# Reading a Nanobody Interface on a Bacterial Response Regulator

The target is a bacterial response regulator: MNSINLLIVDDEKRFLSTAKRLLDKRGMDTTICSNGPDALKILEECSIDVVLLDIKMPGGIDGMELLRRIRQERPDIEVILLTGHVSVESAVEGLKLGAFDYLLKPLTISEIQAKVEEAFARKQTKKEVARREEVDEGTDRPLTAGTRSTG

The starting binder is a nanobody, and each chain is numbered straight through as shown: QVQLQESGGGLVQAGGSLRLSCAAAGRTFSIKAMGWFRQAPGKEREFVGTMDRKTGNTYYADSVKGRFIISRDNAKNTVYLQMNSLKPEDTAVYYCAASELGYYDEEFYIYWGQGTQVTVSS

Predicted starting complex, target first:
Amino acid sequence: MNSINLLIVDDEKRFLSTAKRLLDKRGMDTTICSNGPDALKILEECSIDVVLLDIKMPGGIDGMELLRRIRQERPDIEVILLTGHVSVESAVEGLKLGAFDYLLKPLTISEIQAKVEEAFARKQTKKEVARREEVDEGTDRPLTAGTRSTG
Amino acid sequence: QVQLQESGGGLVQAGGSLRLSCAAAGRTFSIKAMGWFRQAPGKEREFVGTMDRKTGNTYYADSVKGRFIISRDNAKNTVYLQMNSLKPEDTAVYYCAASELGYYDEEFYIYWGQGTQVTVSS
Repeated sequence: MNSINLLIVDDEKRFLSTAKRLLDKRGMDTTICSNGPDALKILEECSIDVVLLDIKMPGGIDGMELLRRIRQERPDIEVILLTGHVSVESAVEGLKLGAFDYLLKPLTISEIQAKVEEAFARKQTKKEVARREEVDEGTDRPLTAGTRSTG
Repeated sequence: QVQLQESGGGLVQAGGSLRLSCAAAGRTFSIKAMGWFRQAPGKEREFVGTMDRKTGNTYYADSVKGRFIISRDNAKNTVYLQMNSLKPEDTAVYYCAASELGYYDEEFYIYWGQGTQVTVSS
């Protein structure tokens, strides 16, 4: 079964444990961690499709720096920012750095799930478009060239 | 370590109004959201609305939006639910609930009042 591999990075451990339970019941394969260094290690060792990232984390690498690192090193991974009202400006900056979107607290697990599914669909669409473009450029089709006309 | 006490329930005719109160006591500084849930006979408990304690921003279930208003009195550690244009389908036990987190799902609310009955007659 092809569950979405979700990583949640947030310093609030009570949120992490409850969110993992609720999202896994909804068909996700959820990994959780409470800091940036652990998140980077998980991204190197595990297959992750989407990251849900709290902008404000104490210590070490903050959420914006983690976003920057992910976008540089693993641009195939979509990042969703999670923010409170006082951090909305940082979330907007995160969109400019390539985050997929942001979610404003308070919200529901269903809203998180919907955004994760949306990000995953975008990831799969980018992957399919890239595959089709690669085939068109590398394929010799002299007689019945049935190339995709839409991007 | 937080206790919640609802009051203000009762019987009201359709189209009427009622205001519920929820007083919080104990270590209330840890609360990030206070809100309301309700359970009609034979149904699952459902979210009604909540208020972020820091900002005062509110969020409501679609079924009550525009009719119900959450407000607060910080000096009394009290949150109110003003219910206007009441309908028979609003009949339920109303629960005050509080969370130390900023999420609406029932699973994130760890402090609960005993509930207060609201009955809307046709």

All structures and binding effects described here are computed predictions; none has been measured.

## The middle of CDR3: positions 102 to 105

The first variant carries one swap, G102D, in the binder's CDR3. Here's my read on G102D: probably a gain in affinity. G102 makes only marginal contact with the target loop at K105, P106 and L107. D102 rests against K105 and P106, and its backbone hydrogen-bonds to the backbone of L107. The likely reason is simply that glycine has no side chain to offer this loop. D102 joins the incumbent.

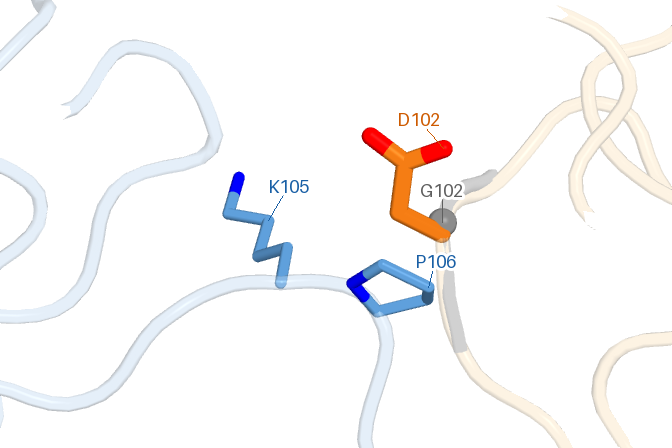
Close-up of G102D, with the old side chain in gray, the new one in orange and target residues K105 and P106 in blue. In every panel, a dashed line is a polar contact in that particular model; some don't hold up in repeat predictions, and the text doesn't count them.

The next variant combines D102G, Y103L and D105S, all in CDR3. With these three swaps, the overall complex seems far more loosely bound. In the incumbent, Y103 lies against the target's F15, L82, K105 and L107, while the D105 side chain hydrogen-bonds to the backbone of I109. The variant's interface is not predicted confidently enough to read new contacts. The three losses can't be separated, though D102G does undo the previous swap. The incumbent stands.

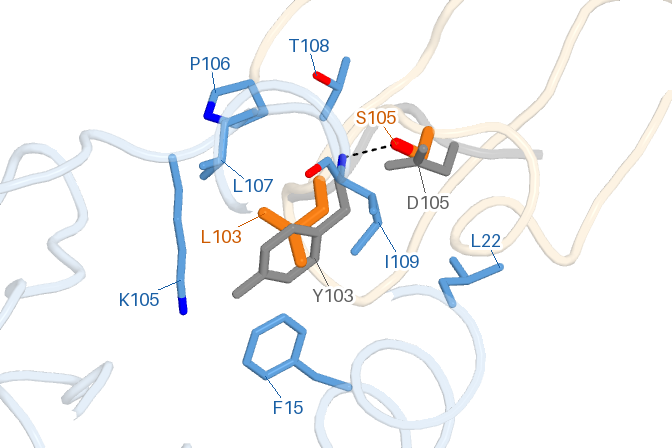
Close-up of Y103L and D105S, with target residues F15, L22, K105, P106, L107, T108 and I109.

## The end of CDR3 and the CDR2 edge

Now E107D, a swap near the end of CDR3 that shortens the side chain but keeps its negative charge. The E107D variant's engagement with the target likely remains steady. E107 touches the target's L22; D107 does too, and adds a salt bridge with R21. That extra charge pairing brings no predicted benefit, perhaps because it sits at the margin of the interface. The incumbent keeps E107.

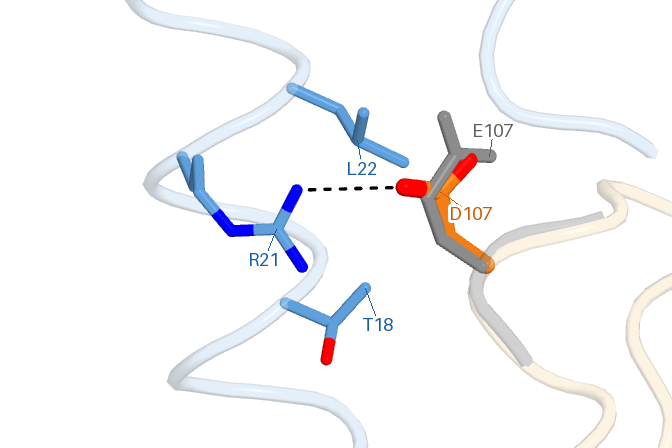
Close-up of E107D, with target residues T18, R21 and L22.

The next variant brings E107D back alongside D52E in CDR2 and Y104M in CDR3. Where D52E, Y104M and E107D are made together, this binder's predicted affinity climbs. E52 swaps contact with P106 for a hydrogen bond to H85. M104 covers P106, L107 and T108, while Y104 touches only P106 and T108; both hold the backbone pairing with L107. Y59 in CDR2 also reaches P106, though D102 loses its backbone bond. Since E107D alone changes little, the gain probably comes from D52E, Y104M or both, and nothing here divides it between them. All three swaps enter the incumbent.

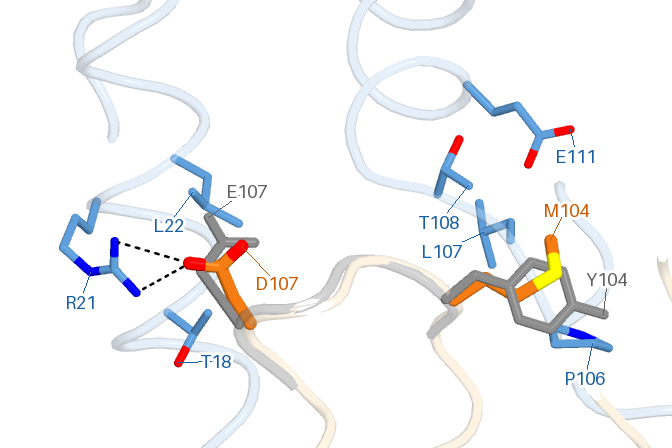
Close-up of Y104M and E107D, with target residues T18, R21, L22, P106, L107, T108 and E111.

## Along CDR3, from 102 to 108

D102R reverses the charge at a position facing the target's K105. The complex between the target and the D102R variant is predicted to bind as tightly as the running best. R102 still lies along K105 and P106, despite placing positive charge near positive charge. Elsewhere, the binder's K32 gains a salt bridge with the target's E12, which may offset that repulsion. The incumbent keeps D102.

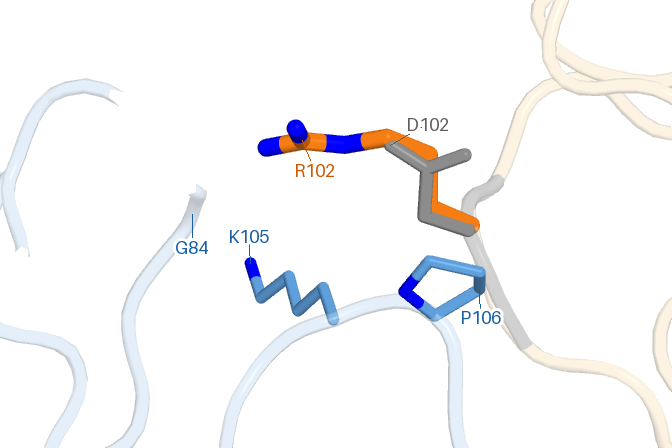
Close-up of D102R, with target residues G84, K105 and P106.

F108T replaces an aromatic ring at the end of CDR3 with a small, partly polar side chain. Here's my read on F108T: probably a large loss in affinity. F108 nestles among F15, T18 and I109 on the target's helices. With T108 the interface is no longer confidently predicted, so its contacts can't be read. Threonine is probably too small to fill the space of the ring. F108 stays.

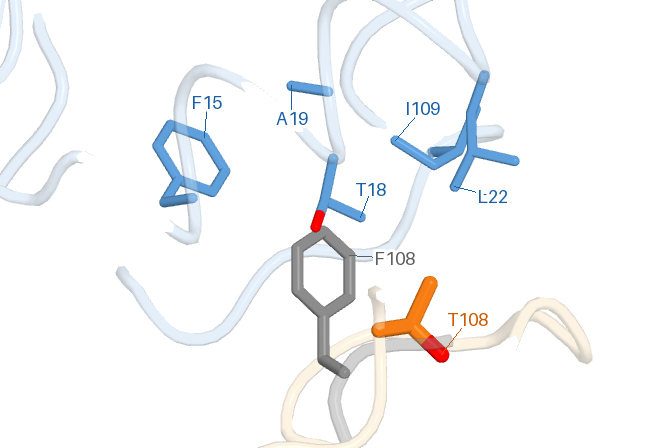
Close-up of F108T, with target residues F15, T18, A19, L22 and I109.

M104G strips the side chain from the middle of CDR3. With M104G, the overall complex seems far more loosely bound. G104 keeps the backbone hydrogen bond with L107 but loses M104's contacts with P106, L107 and T108. This is a useful comparison: the backbone bond survives, so the missing nonpolar side chain is the likelier problem. M104 stays in the incumbent.

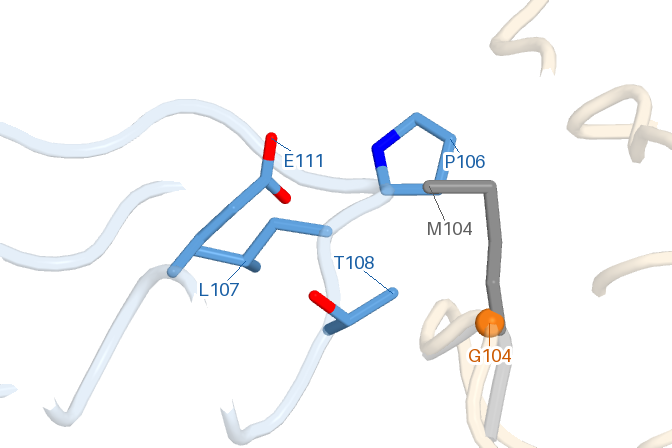
Close-up of M104G, with target residues P106, L107, T108 and E111.

## CDR1 at position 33

A33L enlarges a nonpolar side chain in CDR1. The A33L variant's engagement with the target likely intensifies. A33 has no steady contact with the target, whereas L33 reaches P106. D102 also regains its backbone bond with L107, while E100 gives up some contact with R14. The larger nonpolar surface against proline plausibly helps. L33 goes into the incumbent.

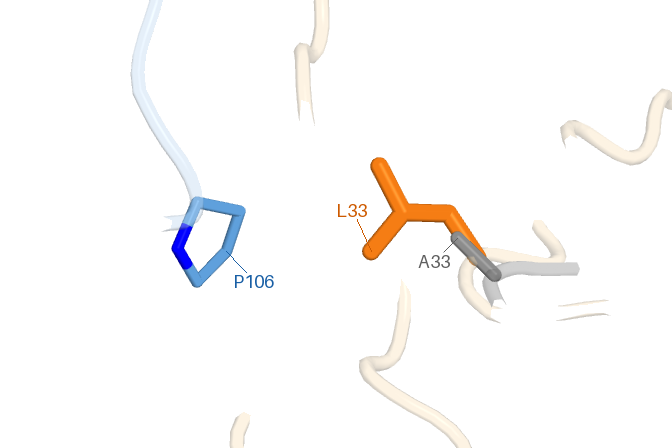
Close-up of A33L, with target residue P106.

## Back to CDR3, from 103 to 108

Three CDR3 swaps come together next: Y103H, D105S and D107G. Where they are made, this binder's predicted affinity slips badly. H103 keeps F15 and K105 but loses L82 and L107. S105 still hydrogen-bonds to the backbone of I109, but no longer touches T108. G107 gives up both the R21 salt bridge and the L22 contact, and the backbone bond at D102 disappears. Smaller side chains may leave this surface less well covered, but the blame can't be assigned to any one swap. The incumbent is unchanged.

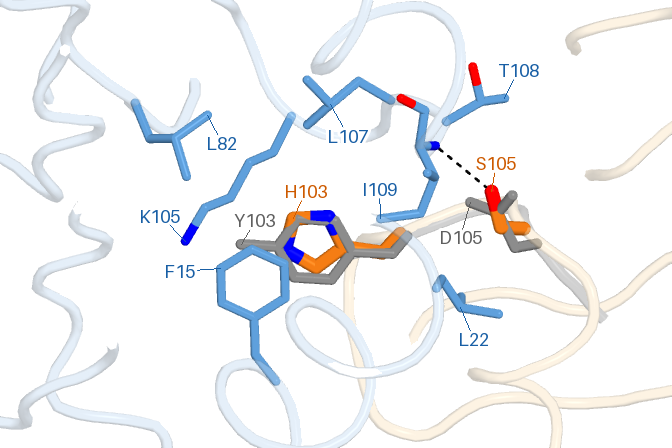
Close-up of Y103H and D105S, with target residues F15, L22, L82, K105, L107, T108 and I109.

D107Q removes the negative charge at 107 while keeping a polar side chain. The complex between the target and the D107Q variant is predicted to bind as tightly as the running best. Q107 loses the salt bridge with R21 but still touches L22. As with E107D, the R21 pairing seems to carry little weight. D107 remains.

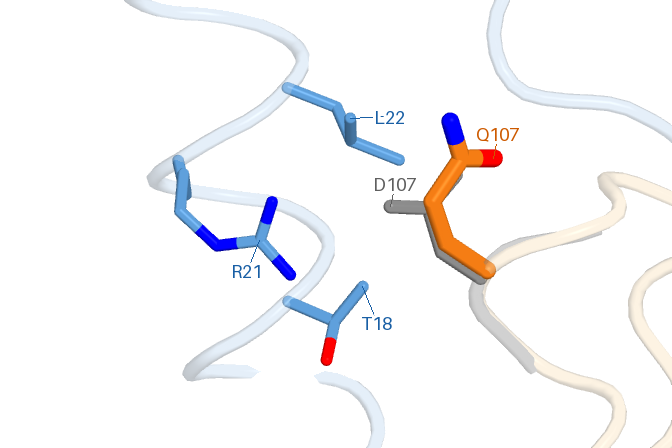
Close-up of D107Q, with target residues T18, R21 and L22.

F108Y keeps an aromatic ring and adds a hydroxyl. Here's my read on F108Y: probably no real difference. F108 now contacts F15, T18, L22 and I109. Y108 keeps the first two, loses the others, and hydrogen-bonds to the backbones of F15 and A19. The new polar contacts may roughly pay for the lost nonpolar ones. The incumbent keeps F108.

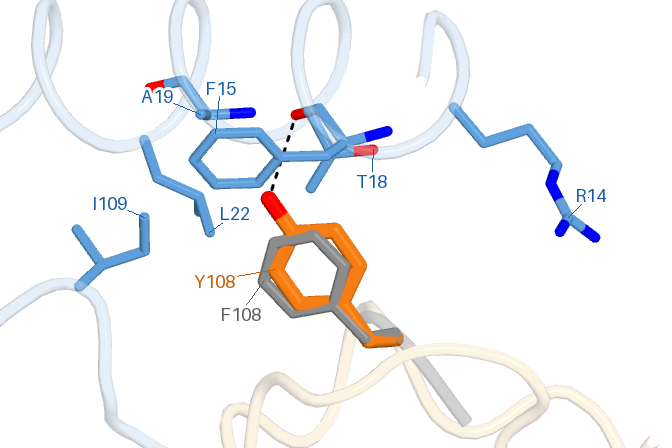
Close-up of F108Y, with target residues R14, F15, T18, A19, L22 and I109.

## Position 101 and its neighbours

L101Y puts an aromatic, more polar side chain near the start of CDR3. With L101Y, the overall complex seems more loosely bound. L101 touches the target's E12, R14 and F15; Y101 keeps E12 and R14 but misses F15. E100 also loses its salt bridge with R14, and E52 its contact with P106. The bulkier ring probably fits less well here. L101 stays.

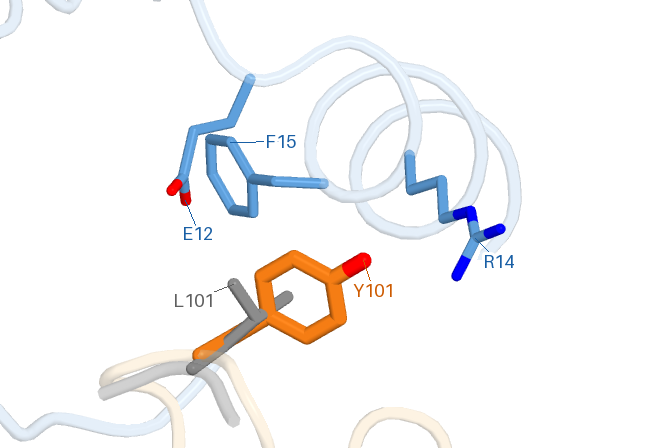
Close-up of L101Y, with target residues E12, R14 and F15.

L101R places a long, positively charged side chain at the same spot. The L101R variant's engagement with the target likely fades. R101 forms a salt bridge with E12, but contact with R14 and F15 is gone. Attraction to E12 apparently doesn't replace leucine's nonpolar contact. The incumbent keeps L101.

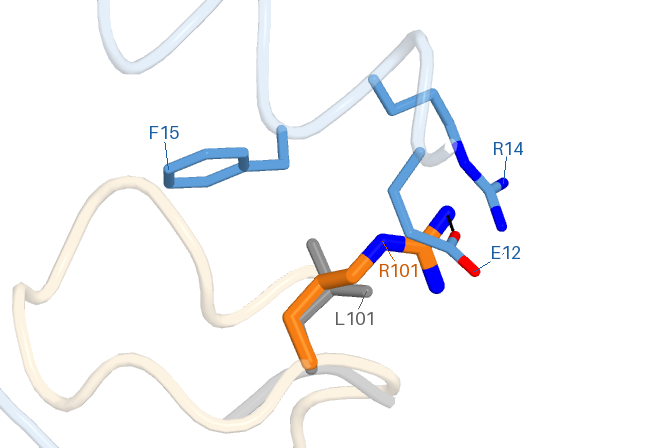
Close-up of L101R, with target residues E12, R14 and F15.

The next variant spreads its swaps over CDR2 and CDR3: Y59F, D102Y and D107S. Where they are made together, this binder's predicted affinity is preserved. F59 still meets P106, and Y102 matches the contacts of D102, including the backbone bond with L107. S107 makes only slight contact with T18, R21 and L22, losing the salt bridge. Size and charge both seem negotiable at 102 and 107, although offsetting effects can't be excluded. The incumbent is unchanged.

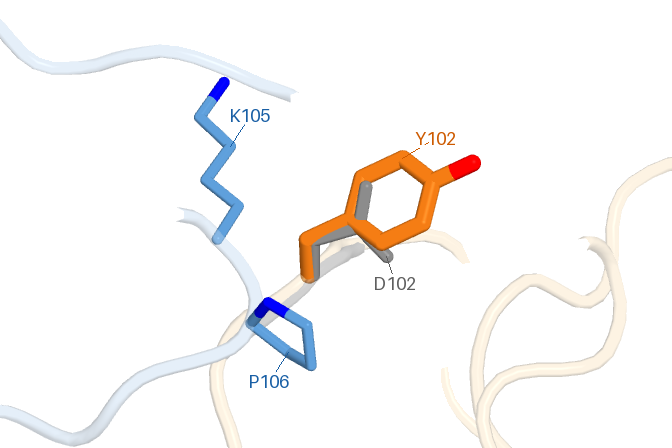
Close-up of D102Y, with target residues K105 and P106.

L101N trades leucine for a smaller, polar side chain. The complex between the target and the L101N variant is predicted to bind less tightly than the running best. N101 only grazes F15 and loses E12 and R14. Y103 picks up I112, while E52 loses P106. Asparagine probably offers too little nonpolar surface. L101 stays.

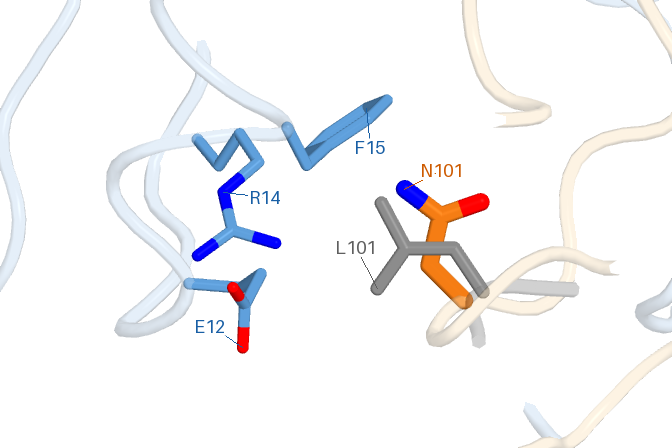
Close-up of L101N, with target residues E12, R14 and F15.

L101D, Y103F and M104F arrive together in CDR3. Here's my read on L101D, Y103F and M104F: probably a large loss in affinity. D101 pairs with R14 but brings negative charge close to E12, and loses F15. F103 gives up L82 and gains I112; F104 keeps all of M104's contacts. The repulsion at E12 may contribute, but the three effects can't be untangled. The incumbent holds.

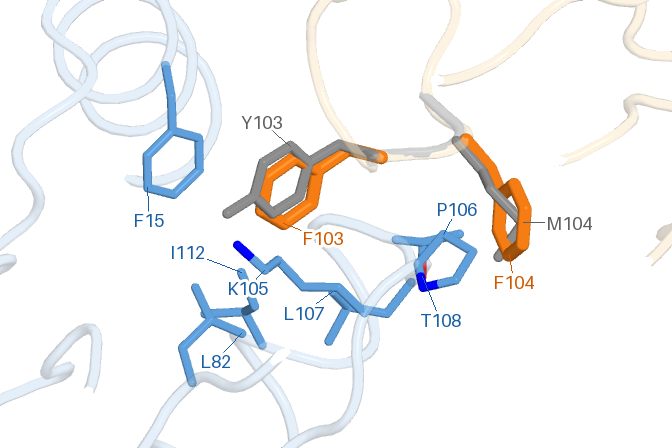
Close-up of Y103F and M104F, with target residues F15, L82, K105, P106, L107, T108 and I112.

## Combined swaps in CDR1 and CDR3

L33I, L101F and D105E make up the next variant. With these swaps, the overall complex seems far more loosely bound. I33 loses P106, as does E52. F101 keeps E12, R14 and F15, while E105 keeps its hydrogen bond to the backbone of I109 and adds L22. So much contact survives that the listed changes don't explain the size of the drop. All three incumbent residues stay.

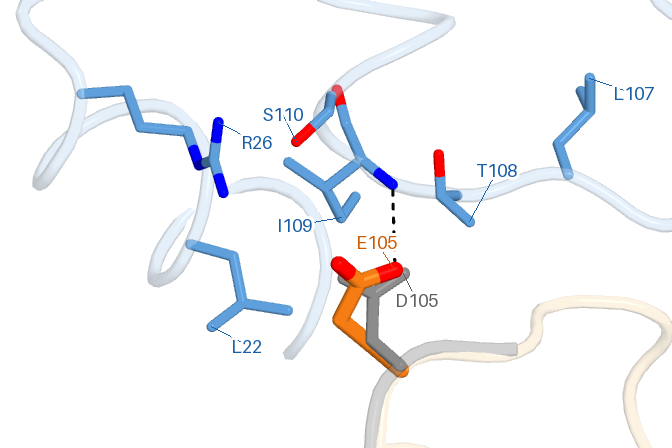
Close-up of D105E, with target residues L22, R26, L107, T108, I109 and S110.

L33G, D102S and Y103P are the final combination. The engagement of the L33G, D102S and Y103P variant with the target likely fades severely. The swaps remove leucine's nonpolar bulk and tyrosine's aromatic ring, but the new interface isn't confidently predicted, so no single cause can be named. The incumbent stands.

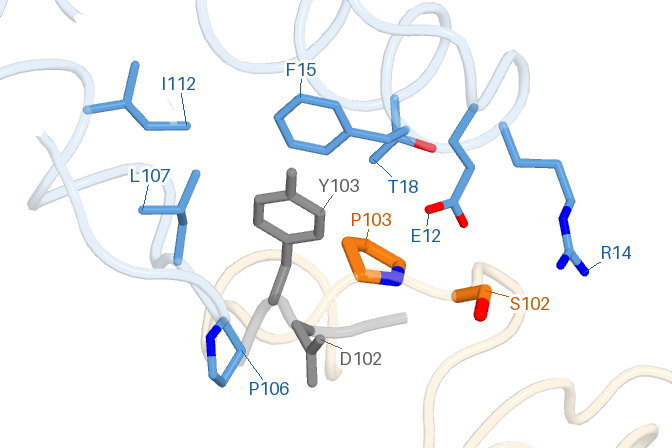
Close-up of Y103P and D102S, with target residues E12, R14, F15, T18, P106, L107 and I112.

## The whole interface

The overall best design carries A33L, D52E, G102D, Y104M and E107D, and is predicted to bind far better than the start: QVQLQESGGGLVQAGGSLRLSCAAAGRTFSIKLMGWFRQAPGKEREFVGTMERKTGNTYYADSVKGRFIISRDNAKNTVYLQMNSLKPEDTAVYYCAASELDYMDEDFYIYWGQGTQVTVSS

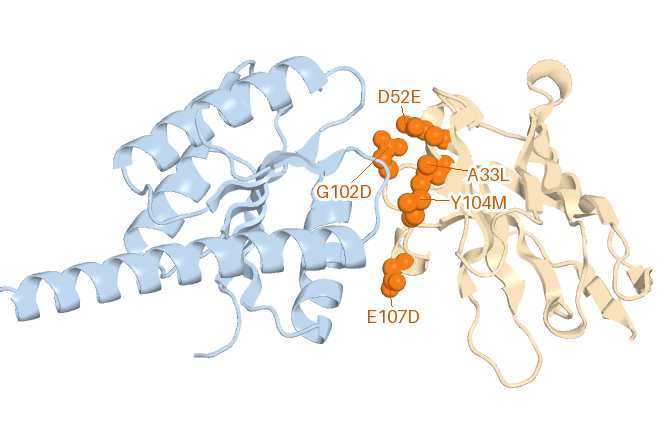
The whole final complex, with the target in pale blue, the binder in pale orange and side chains that differ from the start as orange spheres.

What this target wants, as far as the predictions show, is a largely nonpolar CDR3 surface laid across its helices and its 105–108 loop. Position 108 favors an aromatic ring: phenylalanine and tyrosine serve about equally, while threonine costs a great deal. Position 101 favors leucine; tyrosine, arginine and asparagine each weaken the predicted complex, even when arginine gains a salt bridge. Position 104 needs a real side chain, and methionine suits it, because the backbone bond alone isn't enough.

Leucine at 33 is favored over alanine, probably through P106. Tyrosine at 103 and aspartate at 105 look worth keeping, but they were swapped only in combinations, so their separate value remains uncertain. The same caution applies to glutamate at 52, which arrived with other swaps.

Positions 102 and 107 are more forgiving. Aspartate at 102 improves on glycine in the starting design, yet arginine does as well as aspartate later. At 107, glutamate, aspartate and glutamine come out alike, so the salt bridge with R21 is a poor place to look for gains.

The predictions favor avoiding glycine at 104, small side chains at 108 and polar or charged replacements at 101. They also advise against judging a swap by its new salt bridge alone: check which nonpolar contacts it gives up.